Ranking nanobody variants against a ClbS/DfsB family protein

The target is a ClbS/DfsB family four-helix bundle protein from Pseudomonadota.

Target sequence: MAIPASKNELIEAINKNYALLAKKLAAVPAQKVFQPIMEGHAKGTTMSVAQLVSYLIGWGELVLSWHKKEAHGNEIVFPEVGFKWNELGKLAQKFYCDYQDINDYKVLLQRLENNKNEIIKLIEGLNDHDLYGTDWCEKYTRGRMIQLNTSSPYKNATGRLATLLKTIGT

Starting nanobody, numbered sequentially along the chain rather than by an antibody scheme: QLQLVESGGGLVQAGGSLRLSCTASGSAFWMGWFRQGPGKEREFVAYIDIETSETYYADSVKGRFTISRDNAKNTLYLQMNSLKSEDTAVYYCAAAREFNSAFRVWGKGTRVTVSS

Predicted complex (target, then binder):
Amino acid sequence: MAIPASKNELIEAINKNYALLAKKLAAVPAQKVFQPIMEGHAKGTTMSVAQLVSYLIGWGELVLSWHKKEAHGNEIVFPEVGFKWNELGKLAQKFYCDYQDINDYKVLLQRLENNKNEIIKLIEGLNDHDLYGTDWCEKYTRGRMIQLNTSSPYKNATGRLATLLKTIGT
Amino acid sequence: QLQLVESGGGLVQAGGSLRLSCTASGSAFWMGWFRQGPGKEREFVAYIDIETSETYYADSVKGRFTISRDNAKNTLYLQMNSLKSEDTAVYYCAAAREFNSAFRVWGKGTRVTVSS
């Protein structure tokens, strides 16, 4: 899929990639969703499907948090307070922990869907100039930053899940 | 599959210079150098954002080391000047294939020894 260059293309990419992801998430056997049977985001670690979902919620909530800080005139520390861009393995571990108390897979999936819907609402309140008219984080536009931390991770997670399902399939 | 191959390590006198190279077999969003000195944990040295060319350095090497990339050769460089004995380490090229992903692709490393 081409890189989104407009509001409508961004919304379309997020919804399309989310729908494909949701299909794969629904296909995972219920008894497997909390087992650490996937390669984790940090080198040499493992994760469960539930932890993959937690990771995606974590990034999507960061996107919302960045915009809340901007709206209140607060400084945004990218990617997150206490983490640099070269520490994303540690950030992934934090996201696994942030949602570890959600022990019901359906509740966890609902949390991811709610986050995706809030991101769509955020974009709907912006125009093309807000999204693509100026640099927002370093040399990245706002729209590019939203896409890189939502629709792209959805696509990558779909690929990880496709590999898992083939491995256990059957 | 992205593969990274480092070269250019060796023995160099303190105050000297050395240039490391890392050839990549594919694309990445982030590429960088990490190092592990004797008896120490692996530490960050420098990285570059492939899309924007923004560069980032550890405080211990800022002003002495320069990271750069030759897009045509898909090769990452680390120019190391004013080398000190504490720069002695195995230097690893590393890459993140996605913007919000950890550095998960690693080379085998190249040894740099700085003698006094």

All structures and outcomes here are computed predictions, not measurements, and real binding may differ.

The first mutant, F99L, is far inferior to the starting design by the score. The binder's F99 lies among the target's W85, Y140, M145, L148 and N149, a largely aromatic and nonpolar cluster. With leucine there, the nanobody can no longer be placed reliably on the target. Leucine is still hydrophobic, so the site probably needs the size and flat face of the ring.

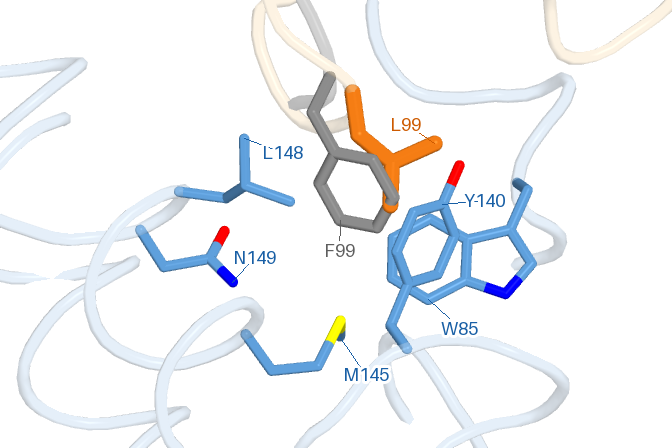
F99L beside target W85, Y140, M145, L148 and N149, with the old side chain in gray, the new one in orange and target residues in blue. Each close-up shows one of several predicted models, with close polar atoms joined by dashes; the description keeps to bonds found in a majority of the models.

S101F also scores far below the starting design. The binder's S101 only grazes target Y55 and L88, and the phenylalanine mutant has no dependable predicted binding mode. A position with little contact does not necessarily have room to spare, and a large ring here may crowd the interface or distort the loop carrying the binder's F99.

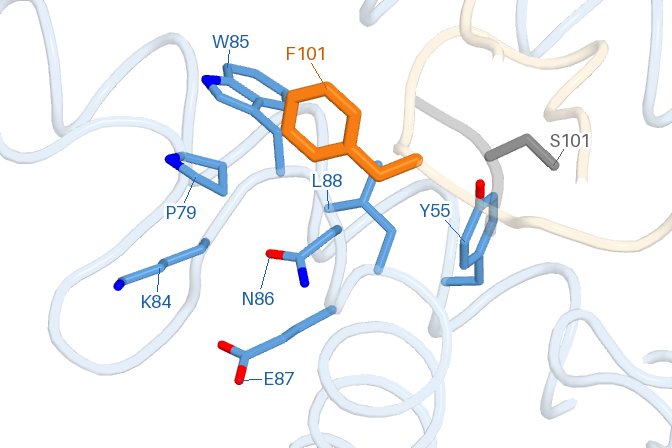
S101F laid onto the earlier design's pose, near target Y55, W85, N86 and L88.

T52V is superior by the score and is carried forward in the best design so far. Both threonine and valine rest against the target's K139 and Y140. They have nearly the same shape, but valine has a methyl where threonine has a hydroxyl. The contacts are unchanged, so the gain plausibly comes from offering a more nonpolar surface to the tyrosine ring and the lysine's carbon chain.

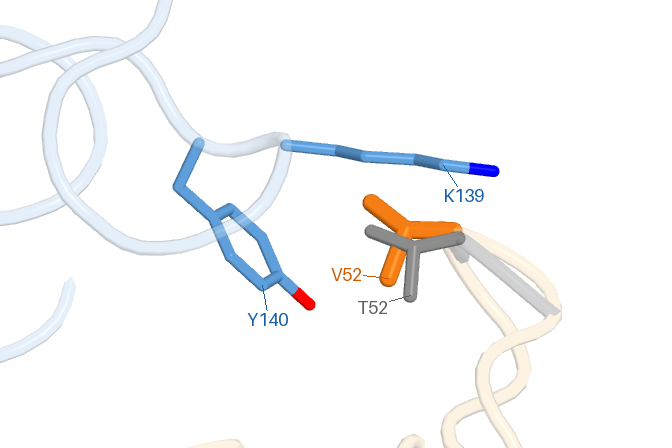
T52V next to target K139 and Y140.

With F29E, the design becomes far inferior to the best so far. The binder's F29 covers L148 on a target helix, and with glutamate the prediction no longer settles on a convincing complex. The likely cost is twofold: a hydrophobic contact goes, and a charge that prefers water arrives beside a leucine.

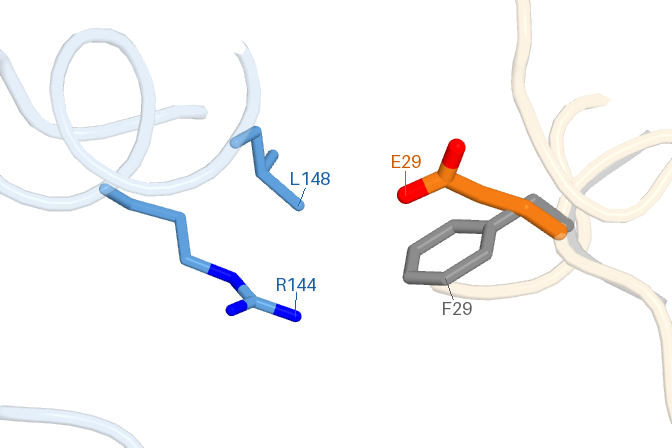
F29E laid onto the earlier design's pose, with target R144 and L148.

N100I is inferior by a wide margin. The binder's N100 hydrogen-bonds to target N149 through its side chain and to Y55 through its backbone, while leaning on W59. Isoleucine leaves the nanobody's placement uncertain. It is similar in size but branches close to the backbone and has no polar group, which suggests that the shape or hydrogen bonding of the amide matters.

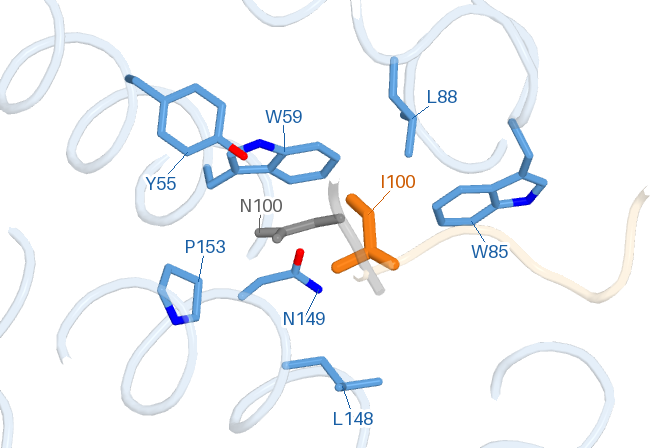
N100I among target Y55, W59, L148, N149 and P153.

N100P, at the same position, likewise scores far below the best design so far. Again no trustworthy complex emerges. Proline removes the side-chain amide and the backbone NH, and it restricts the shape of the loop. Neither replacement can make the side-chain bond to target N149, a plausible common cause of the two results.

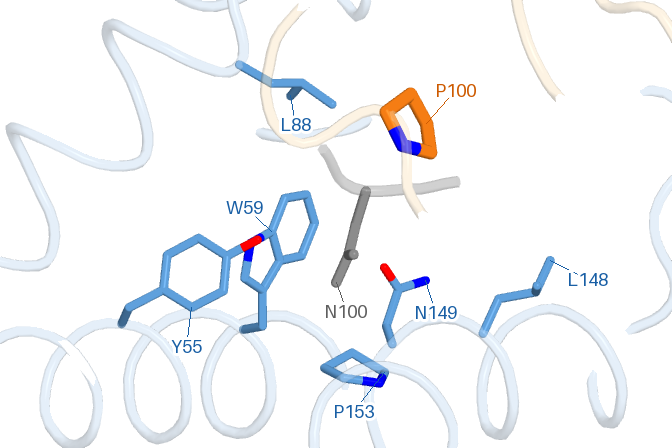
N100P laid onto the earlier design's pose, near target Y55, W59, N149 and P153.

W30F is about level with the best design so far, and tryptophan stays. The binder's W30 touches target W85, whereas the smaller phenylalanine makes no consistent contact. Meanwhile the neighbouring binder residue F29 picks up target Y140. That may offset the loss, or the contact between the two tryptophans may simply contribute little.

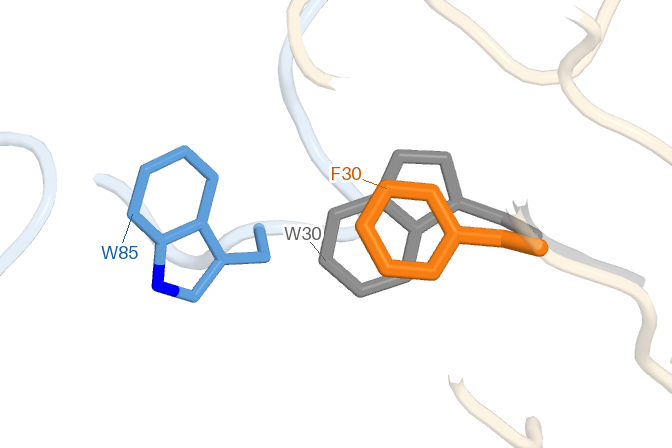
W30F beside target W85.

The score rates E51Y inferior. The binder's E51 lies against target Y140 and forms a salt bridge with R144. Tyrosine gives up the bridge and hardly reaches Y140. A close approach of like charges, between binder E54 and target E138, also disappears, but this apparently does not repay the loss of a well-placed acid.

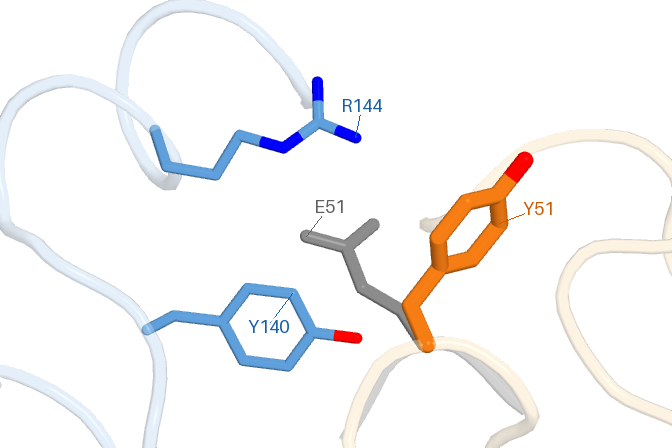
E51Y with target Y140 and R144.

R104L is far inferior to the best design so far. The binder's R104 forms a salt bridge with target E39, hydrogen-bonds to the backbone of G40 and H41, and touches H41 and A42, although it also sits near the like charge of R160. With leucine, the complex is no longer predicted with confidence. A purely hydrophobic side chain seems a poor match for this polar loop.

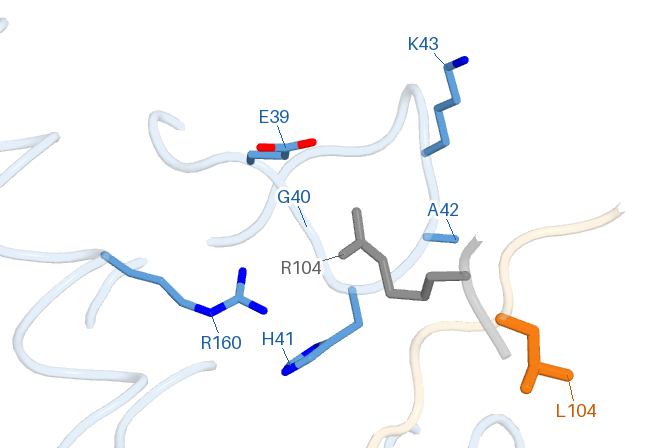
R104L near the target loop from E39 to K43, and R160.

E54T is far superior by the score and joins T52V in the best design so far. The binder's E54 has mixed surroundings, forming a salt bridge with target K139 but lying close to the negative E138. Threonine is short and neutral, and only brushes E138. Elsewhere, binder Y47 gains hydrogen bonds to target N86 and binder Y56 settles against target W85, while binder A102 loses its packing with target L88. Relief of repulsion and the altered seating probably outweigh the lost bridge, so a charge is best judged against all its neighbours.

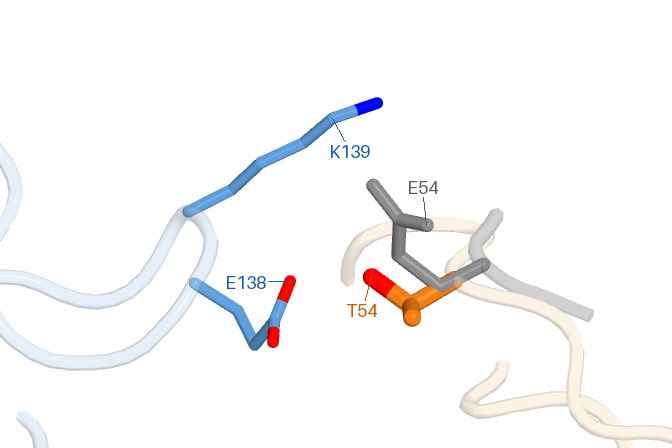
E54T beside target E138 and K139.

D49Y falls far below this new best design. The binder's D49 both touches target Y140 and hydrogen-bonds to it, and tyrosine keeps only the packing. Binder W30 and Y47 also lose their packing with target W85, and binder F44 with target N86. New polar contacts to target H41 and R160 do not compensate. The bulkier residue may shift the nanobody on the target, in addition to costing a hydrogen bond.

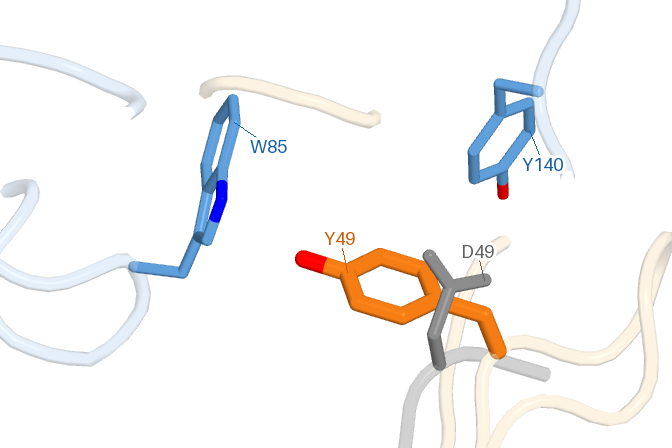
D49Y with target W85 and Y140.

Y47F leaves the score essentially unchanged and is not kept. The binder's Y47 lies against target W85 and N86, with hydrogen bonds to both backbones and to the N86 side chain. Phenylalanine preserves the packing without those bonds. Elsewhere, binder W30 gains contact with target L88 and binder R104 loses it with target K43. The ring appears to matter more than the hydroxyl, perhaps because these hydrogen bonds only replace ones made with water.

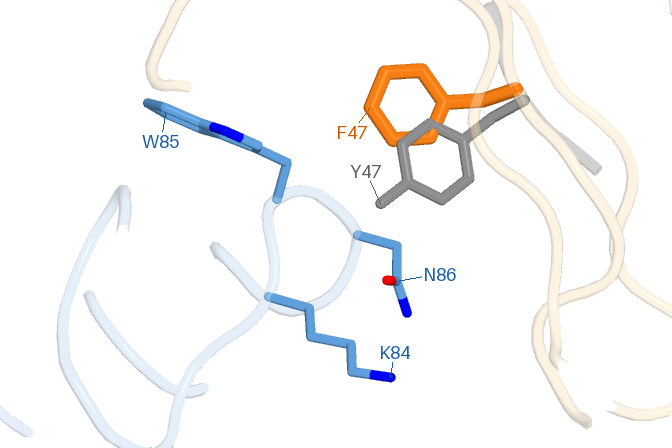
Y47F next to target K84, W85 and N86.

A102D is superior by the score and is carried forward with T52V and E54T. The binder's A102 makes only glancing contact with target H41, A42, L88 and G89. Aspartate fits against A42 and G89 and hydrogen-bonds to the K43 backbone, while its own backbone pairs with that of H41. Nearby, binder E98 gains a salt bridge with target R160, and binder N100 and S101 bond to the backbones of target L148 and H41 respectively, though binder Y47 loses its bond to the side chain of target N86. A short carboxylate is a good acceptor for a backbone NH, and here it may anchor the whole binding loop.

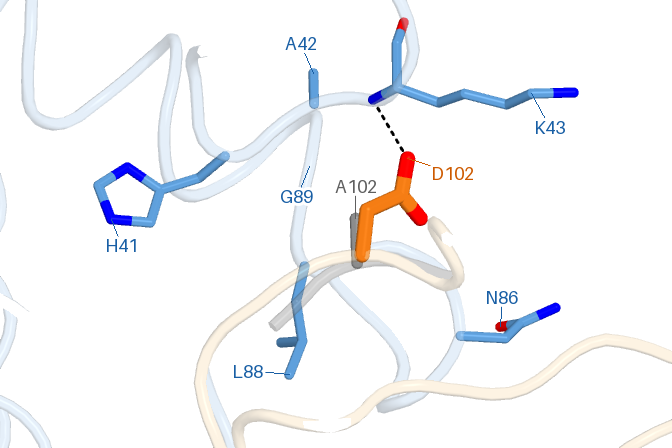
A102D among target H41, A42, K43, L88 and G89.

Y56M is inferior to the best design so far. The binder's Y56 rests on target W85, whereas methionine finds no lasting contact. The salt bridge from binder E98 to target R160 goes too, as do hydrogen bonds to the backbones of target N86 and L148, although contacts with target E138 and G89 appear. A rigid ring probably supports the tryptophan better than a flexible chain does.

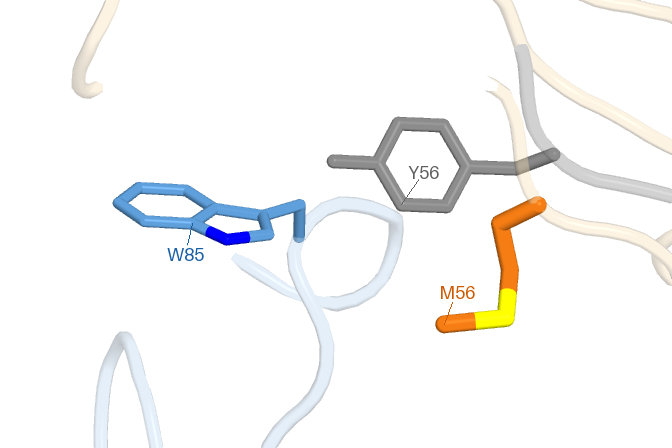
Y56M beside target W85.

R104D scores on a par with the best design so far, so arginine remains. The arginine's salt bridge to target E39 and its packing with H41 and K43 give way to a hydrogen bond from the binder backbone to K43, and binder S101 loses its bond to target H41. Reversing the charge also removes the like-charge pairing with target R160, which may balance these losses. Together with R104L, tested on an earlier design, this suggests that the position needs polarity more than a particular charge.

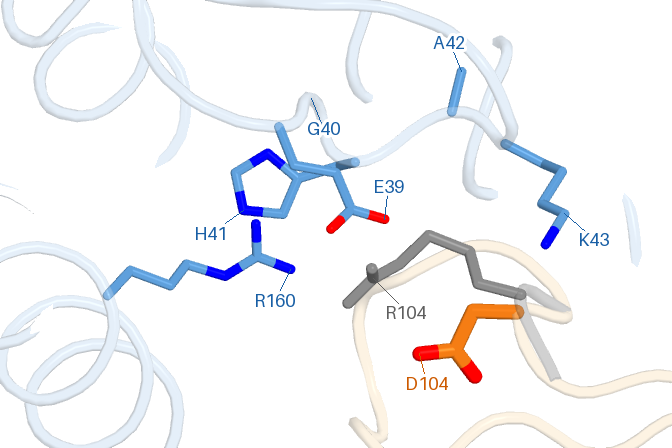
R104D near target E39, H41, K43 and R160.

The best design overall is T52V/E54T/A102D, which is far superior to the start by the score and has a confidently predicted interface.

Its sequence: QLQLVESGGGLVQAGGSLRLSCTASGSAFWMGWFRQGPGKEREFVAYIDIEVSTTYYADSVKGRFTISRDNAKNTLYLQMNSLKSEDTAVYYCAAAREFNSDFRVWGKGTRVTVSS

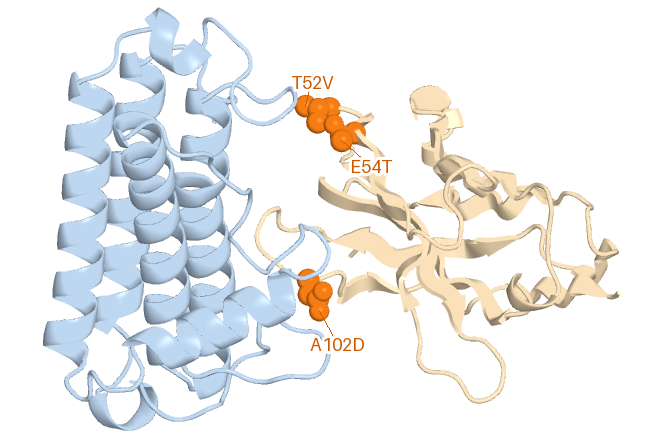
The final complex, with the target in pale blue, the binder in pale orange and the side chains of T52V/E54T/A102D as orange spheres.

The predictions favor a binder built around F99, with its ring in the target's W85, Y140 and L148 cluster, and N100, with its amide bonded to target N149. Around these they favor aromatic side chains at binder positions 29 and 56, against target L148 and W85 respectively. Tyrosine and phenylalanine serve about equally at binder position 47, as do tryptophan and phenylalanine at 30.

Along the target loop from E138 to Y140, the preferred binder residues are a hydrogen-bonding D49, an acidic E51 that reaches target R144, a small nonpolar V52 and a neutral T54. Facing the target loop from E39 to K43, the predictions favor aspartate at binder position 102 to engage the backbone, and a charged residue, either arginine or aspartate, at 104. They disfavor bulky rings at binder positions 49, 51 and 101, glutamate at 29 or 54, leucine at 99 or 104, methionine at 56, and isoleucine or proline at 100.